The target is an HTH merR-type domain-containing protein from Actinomycetes.

Target sequence: MRIGELSRKTGATPRALRYYEEQGLLGAERQSNGYREYAPNAVAMVETIRSLLDMGMPSSLIKDVLPCTVGERSEAACPDLLRQVATLRDDVRRRATRFEMIDASLTSYLTANT

Starting binder sequence: MERNLAILRTVDEEQTALKERIKTAMKEFFEGDDDDPDVAKALFETIQDSHAALSASEDVQIAAGEELVEELKQQ

Predicted structure:
């Protein structure tokens, strides 16, 4: 599909789509007339990039992880990269656990004093 | 105890502002109507930098919250 159709289907501006291409996050093939052509899975790739950005994944990790998560590269061909994502997940879990412990402690205090 | 409560109020305001900055930058990056690549770069960096700041603020929040819990136990 052309950049205009991809933009309409994803809600991403052509500016954002061109920036993704420049950053290596999104692939496009040049036609003989010079226009960009995007594969059908480009919609899913743009939506995944948006989600990863919204959750705060570092851009260096997004660039490496994206081919492994949305394309045909979710296989064992990316083991070191999946290990990096697991490390990020583990850090998030540790922080969530610490928040839960604070919540539980404050809740107990309030229950005992109200 | 007042120090940790003041920290927790400050990080709450900071995190609220950072979340709004991320939301606004995300909206402008994906939906904005200019075609300037320097603007796209600046918005992308703002999103990344604001998330890093939010994470750092959360670390401060966790530490202050844990300290407050310990202070309450000493009463």
């Amino acid at each position: 599909m052309r950049i205009g159709e991809l933009s309409r289907k994803t809600g991403a501006t052509p500016r954002a789509l061109r920036y993704y291409e420049e950053q290596g996050l999104l692939g496009a093939e040049r036609q003989s007339n010079g226009y960009r052509e995007y594969a059908p899975n480009a919609v899913a790739m743009v939506e995944t990039i948006r989600s990863l950005l919204d959750m705060g994944m570092p851009s260096s990790l997004i660039k490496d992880v994206l081919p492994c998560t949305v394309g045909e590269r979710s296989e064992a061909a990316c083991p070191d990269l999946l290990r990096q994502v697991a490390t990020l997940r583990d850090d998030v879990r540790r922080r969530a656990t610490r928040f839960e412990m604070i919540d539980a402690s404050l809740t107990s205090y309030l229950t005992a004093n109200t | 105890m007042e120090r940790n409560l003041a920290i927790l109020r400050t990080v709450d305001e900071e995190q609220t502002a950072l979340k709004e900055r991320i939301k606004t930058a995300m909206k402008e990056f994906f939906e904005g109507d200019d075609d300037d690549p320097d603007v796209a770069k600046a918005l992308f960096e703002t999103i990344q930098d604001s998330h890093a700041a939010l994470s750092a603020s959360e670390d401060v929040q966790i530490a202050a919250g844990e300290e407050l819990v310990e202070e309450l136990k000493q009463q």

All structures and outcomes here are computed, not measured, and real binding may differ.

## Candidate 1: Position 43

After Leu43Ala, how well is this binder predicted to bind? Probably about as well as before. Leu43, in the binder's second helix, only grazes target Arg15, and alanine makes no lasting contact. Binder Phe29 also loses its backbone hydrogen bond to Arg15, at no evident cost. The leucine seems to contribute little, and the starting design remains the incumbent, the best so far.

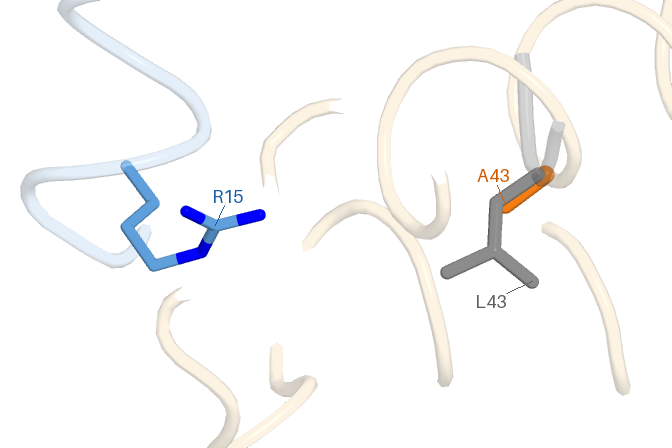
Leu43Ala beside target Arg15, with the old side chain in gray, the new one in orange and the target in blue. The close-ups each come from a single predicted structure, whose polar contacts are dashed; the text counts only contacts that most of the models share.

## Candidate 2: Along the second helix

Are Leu43Glu, Ser55Gly, Asp59Pro and Glu66Asp together harmful or helpful to the modelled complex? Very harmful, so the incumbent stays. Beforehand, binder Ser55 and Asp59 hold target Arg95 through a hydrogen bond and a salt bridge, while binder Glu66 pairs with target Arg98 and lies against Ile102. The mutant cannot be placed reliably on the target. Glycine and proline both tend to destabilize helices, a plausible cause, though no single mutation can be blamed.

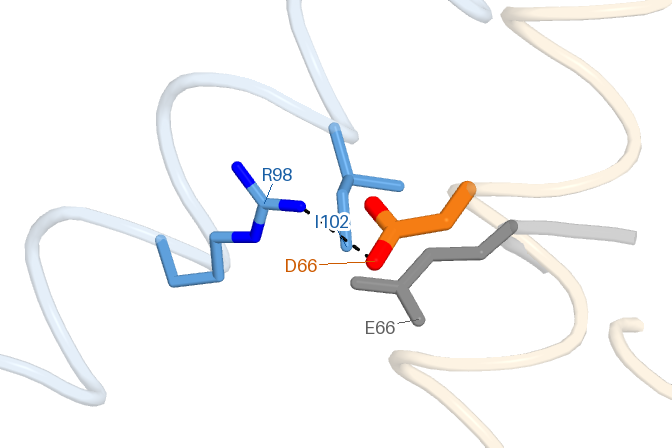
Glu66Asp with target Arg98 and Ile102.

## Candidate 3: Loop and helix charges

Do Asp35Val, Ala40Asp, Glu58Lys and Ile62Phe improve the predicted affinity? No, it drops sharply, and none is kept. With no dependable model of the new complex, only the old contacts offer clues. The binder gives up two acids, Asp35 in the loop and Glu58, that pair with target Arg18 and Arg95. It also puts a charge where Ala40 fits against target Arg15 and Tyr19, and a bulky ring where Ile62 meets target Arg95, Arg98 and Phe99. Any of these could contribute.

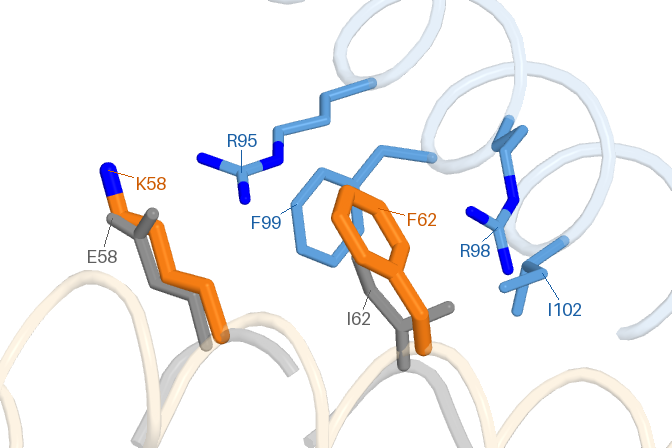
Ile62Phe and Glu58Lys with target Arg95, Arg98, Phe99 and Ile102.

## Candidate 4: A hydroxyl at position 30

How well is the binder expected to bind after Phe30Tyr? Probably better than before. Phe30, in the binder's first helix, rests against target Ala12, Tyr20, Arg50 and Leu53, and shares a backbone hydrogen bond with Thr13. Tyrosine keeps all of this except the Leu53 contact, adding a hydrogen bond to Tyr20 and another backbone bond to Thr13. Nearby, binder Asp34 trades its backbone bond to target Arg15 for packing.

The site apparently suits a ring with a polar tip. This candidate becomes the incumbent.

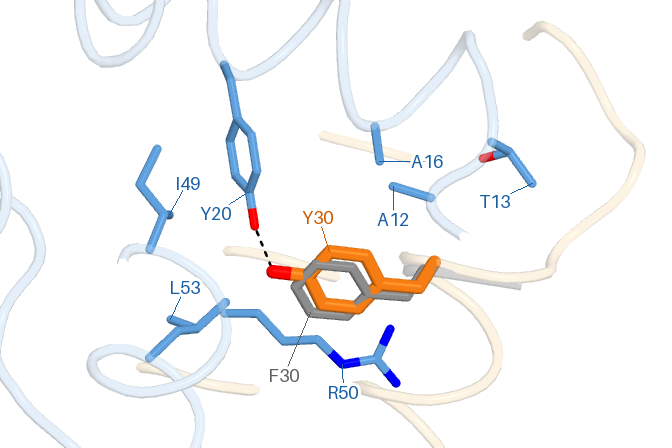
Phe30Tyr among target Ala12, Thr13, Tyr20, Arg50 and Leu53.

## Candidate 5: A larger ring

Does Tyr30Trp help or harm the predicted complex? It harms it. Tryptophan reaches additional target residues, Gly11 and Val46, but forfeits the hydrogen bond to Tyr20 and one of those to Thr13. Binder Asp34 also exchanges its salt bridge and packing with target Arg15 for a backbone bond. Broader contact seems a poor substitute for well-placed polar bonds, and Tyr30 stays.

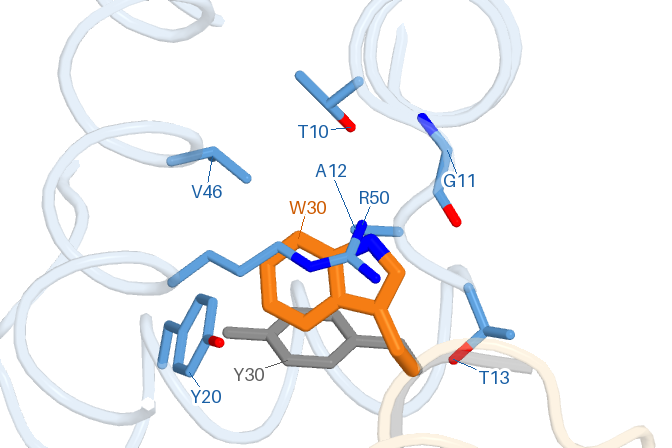
Tyr30Trp among target Gly11, Ala12, Thr13, Tyr20, Val46 and Arg50.

## Candidate 6: Two rings and two acids

Would Phe29Leu, Glu31Leu, Phe44Ile and Glu58Asp raise the computed affinity? No, it falls, and the incumbent stands. Binder residue 29 loses target Tyr19 and Tyr20, residue 44 loses target Ser59, and the shorter Asp58 no longer forms a salt bridge with target Arg95. Binder residue 31 only brushes target Thr13 either way, while its neighbor Tyr30 loses its backbone bonds to that threonine. The phenylalanines may fill this surface better than aliphatic side chains do, but their effect is not isolated.

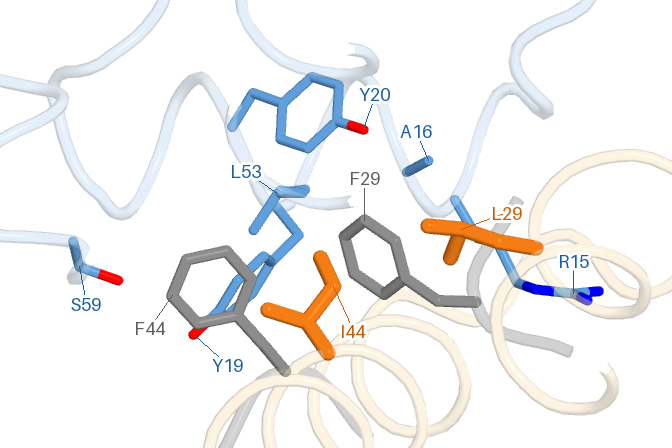
Phe29Leu and Phe44Ile with target Ala16, Tyr19, Tyr20, Leu53 and Ser59.

## Candidate 7: An amide at position 55

With Ser55Asn, how strong is the predicted binding? Probably much the same. Serine on the second helix hydrogen bonds to target Arg95 through both side chain and backbone. Asparagine keeps a side-chain bond and adds packing but lacks the backbone bond. This looks like an even exchange, and the incumbent keeps serine.

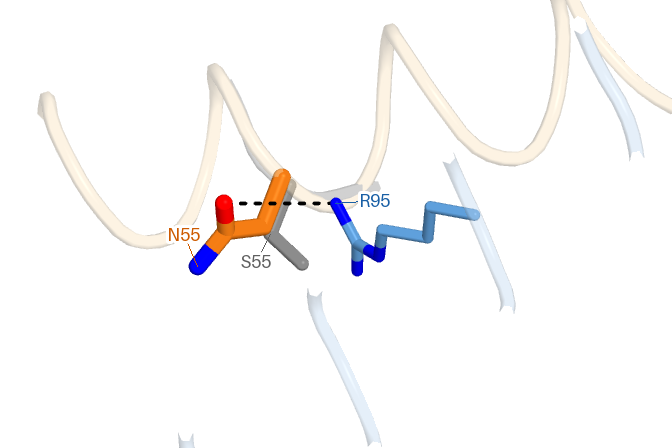
Ser55Asn beside target Arg95.

## Candidate 8: Near the C-terminus

Is Leu72His harmful or helpful to the modelled complex? Neither; it is roughly neutral. Late in the binder's second helix, leucine and histidine both lie against target Tyr109. That ring seems to accept either an aliphatic or a more polar aromatic neighbor. Leu72 is retained.

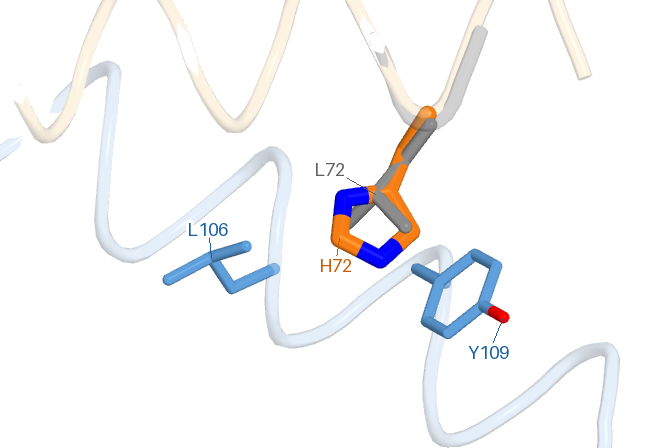
Leu72His with target Leu106 and Tyr109.

## Candidate 9: Redistributing polarity

Do Glu58Leu, Asp59Ala, Ile62Ser and Leu72Ile improve the expected affinity? No, it holds steady, and the incumbent is unchanged. Target Arg95 loses both salt bridges and a hydrogen bond from binder Ser55. In return, binder Leu58 meets target Phe99, and Ser62 touches that ring while hydrogen bonding to target Arg98. Binder Ile72 still reaches target Tyr109. Either the new contacts offset the losses, or those salt bridges are worth little.

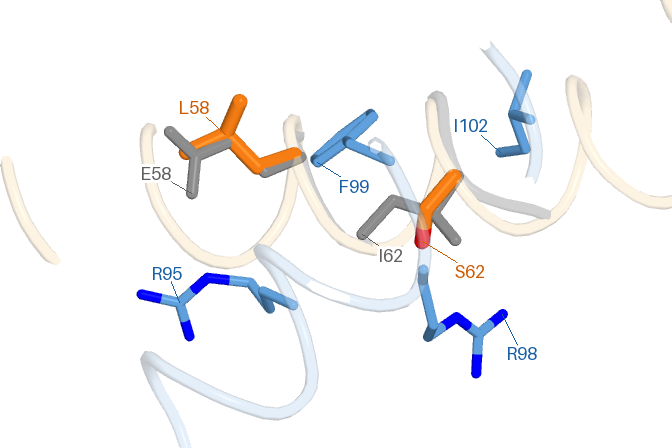
Ile62Ser and Glu58Leu with target Arg95, Arg98, Phe99 and Ile102.

## Candidate 10: The connecting loop

After Asp34Ser, how well is the binder predicted to hold its target? Probably about as well as before. Asp34, between the binder's helices, leans on target Arg15 and forms a salt bridge with it. Serine makes a backbone hydrogen bond instead, suggesting that the charge is dispensable. The incumbent keeps Asp34.

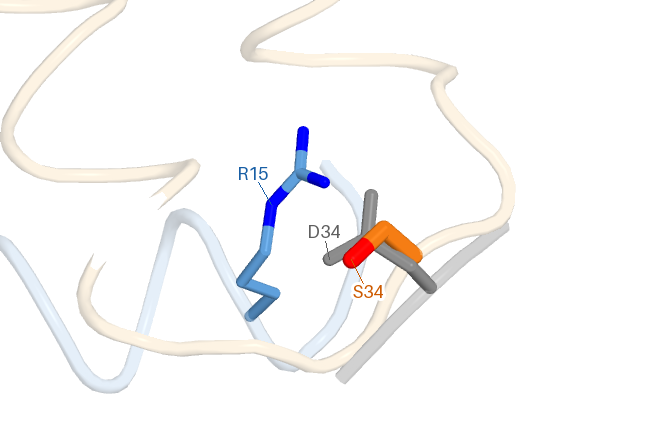
Asp34Ser beside target Arg15.

## Candidate 11: Across both helices

Do Tyr30Arg, Lys41Arg, Gln48Leu and Ile62Thr help or harm the computed complex? They harm it greatly and are discarded. No trustworthy bound arrangement emerges. Arginine removes the binder ring that bonds to target Tyr20 and may bring a positive charge close to target Arg50. Leucine cannot reproduce the hydrogen bonds from binder Gln48 to the target backbone at Met57 and Ser59. Position 30 is a reasonable suspect given its earlier sensitivity, but the four effects cannot be separated.

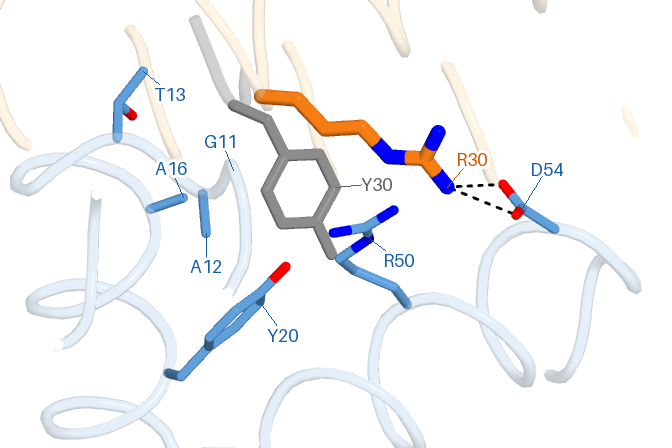
Tyr30Arg among target Ala12, Thr13, Tyr20, Arg50 and Asp54.

## Candidate 12: A charge at position 44

Does Phe44Arg improve the predicted affinity? No, it drops. On the second helix, arginine still touches target Tyr19, Leu53 and Ser59, and even hydrogen bonds to the serine. However, binder Lys41 loses target Tyr19, and binder Tyr30 loses target Ala12 and a backbone bond with Thr13. A charge in this largely hydrophobic patch may shift how the binder sits. Phe44 stays.

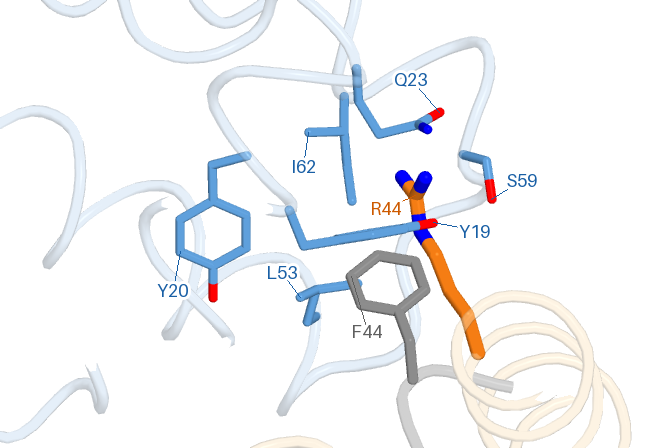
Phe44Arg with target Tyr19, Tyr20, Leu53 and Ser59.

## Candidate 13: Loop flanks and tail

How well is the binder expected to bind with Glu28Pro, Ala40Thr, Lys41Ala and Gln75Ala? Probably far less well, so the incumbent remains. Binder positions 40 and 41 keep their partners, and position 75 loses only a glancing contact. The larger changes are in the first helix: residues 28 and 29 lose their backbone bonds to target Arg15, Phe29 leaves target Tyr19, and Tyr30 loses a bond to target Thr13. Proline may distort this helix end, although it is not tested alone.

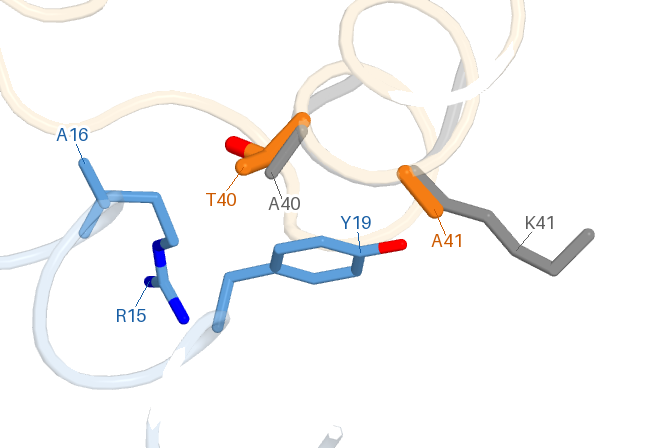
Ala40Thr and Lys41Ala with target Arg15, Ala16 and Tyr19.

## Candidate 14: An amide and two leucines

Are Ser55Asn, Glu58Leu and Ile62Leu harmful or helpful to the predicted complex? Helpful, and all three enter the incumbent. Binder Asn55 rests against target Arg95 without serine's hydrogen bonds. Leu58 swaps a salt bridge with that arginine for contact with target Phe99, and Leu62 keeps isoleucine's target partners, Arg95, Arg98 and Phe99.

Nonpolar packing around Phe99 and the arginines' hydrocarbon stems may explain the gain. Still, Ser55Asn is neutral alone and Glu58Leu also appears in a neutral set, so the credit belongs to the combination.

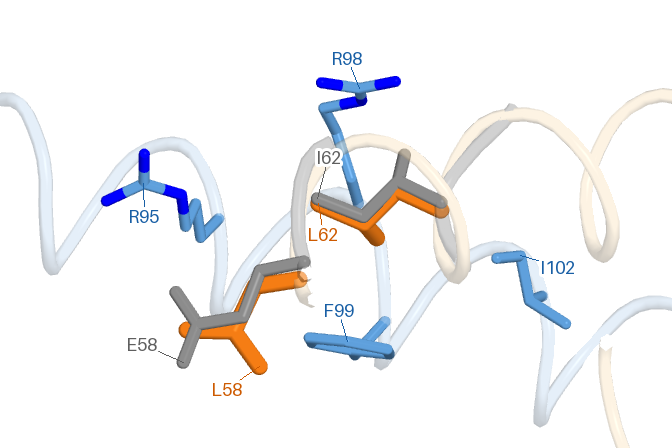
Ile62Leu and Glu58Leu with target Arg95, Arg98, Phe99 and Ile102.

## Candidate 15: Glycine at position 50

Does Ser50Gly increase the modelled affinity? No, it stays about level. Neither residue makes a persistent target contact from this spot on the second helix. A distant hydrogen bond appears between binder Gln75 and target Tyr109 without evident benefit, and the mutation is not carried forward.

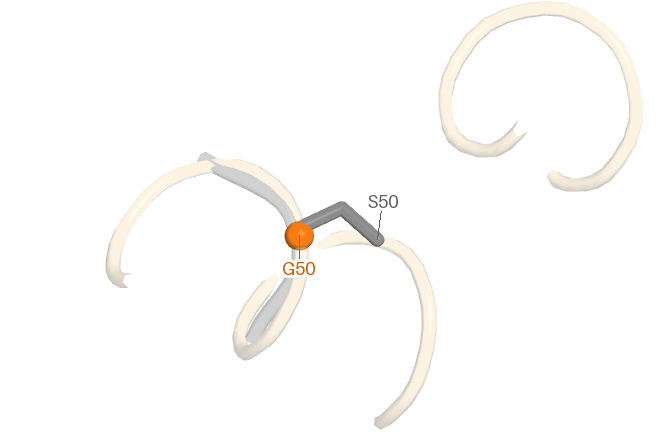
Ser50Gly, with no target residue near enough to draw.

## Candidate 16: Positions 11, 33, 48 and 49

After Val11Ala, Asp33Glu, Gln48Pro and Asp49Gln, how well is the binder predicted to bind? Probably better than before, and all four are kept. Binder positions 11, 33 and 49 have no stable target contact before or after. Pro48 loses glutamine's hydrogen bonds to the target backbone and only skims target Leu53, Pro58 and Ser59.

Elsewhere, binder Gly32 gains a backbone bond to target Thr13, and binder Phe44 reaches target Tyr20. The binder may settle differently, but the mutated residues' own contacts do not explain the improvement.

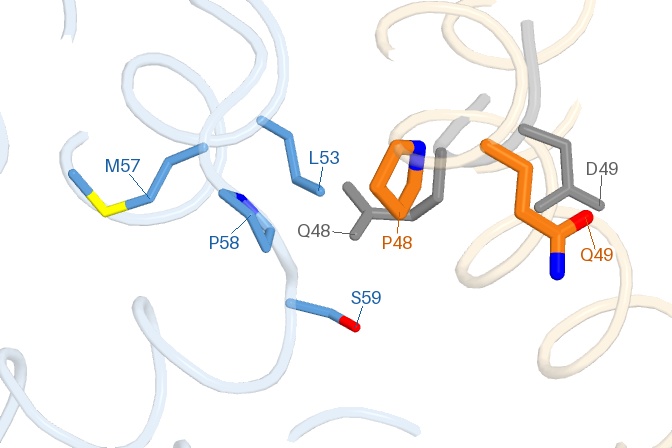
Gln48Pro and Asp49Gln with target Leu53, Met57, Pro58 and Ser59.

## What the predictions favor

Candidate 16 is the best design overall, with a confidently modelled interface and far better predicted binding than the start. It carries Val11Ala, Phe30Tyr, Asp33Glu, Gln48Pro, Asp49Gln, Ser55Asn, Glu58Leu and Ile62Leu.

Final binder sequence: MERNLAILRTADEEQTALKERIKTAMKEFYEGEDDDPDVAKALFETIPQSHAALNASLDVQLAAGEELVEELKQQ

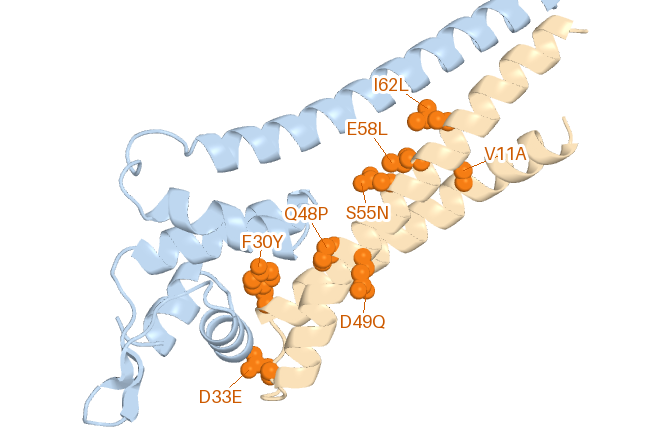
The whole final complex, with the target in pale blue, the binder in pale orange and side chains that differ from the start as orange spheres.

The clearest preferences are for tyrosine at binder position 30, hydrogen bonded to target Tyr20, and for phenylalanine over arginine at 44, against target Tyr19 and Leu53. Grouped mutations also support an aromatic residue at binder position 29 and a backbone at 28 to 30 able to bond with target Thr13 and Arg15. Around target Arg95 and Phe99, the predictions favor binder leucines at 58 and 62 together with Asn55. Binder positions 34, 43, 50 and 72 tolerate the single mutations tried.

The predictions argue against tryptophan at binder position 30 and, less certainly, arginine there. Proline depends on its setting: it accompanies large losses at 28 and 59 but a gain at 48. Overall, preserving the aromatic contacts and nearby backbone bonds appears to matter more than keeping every salt bridge.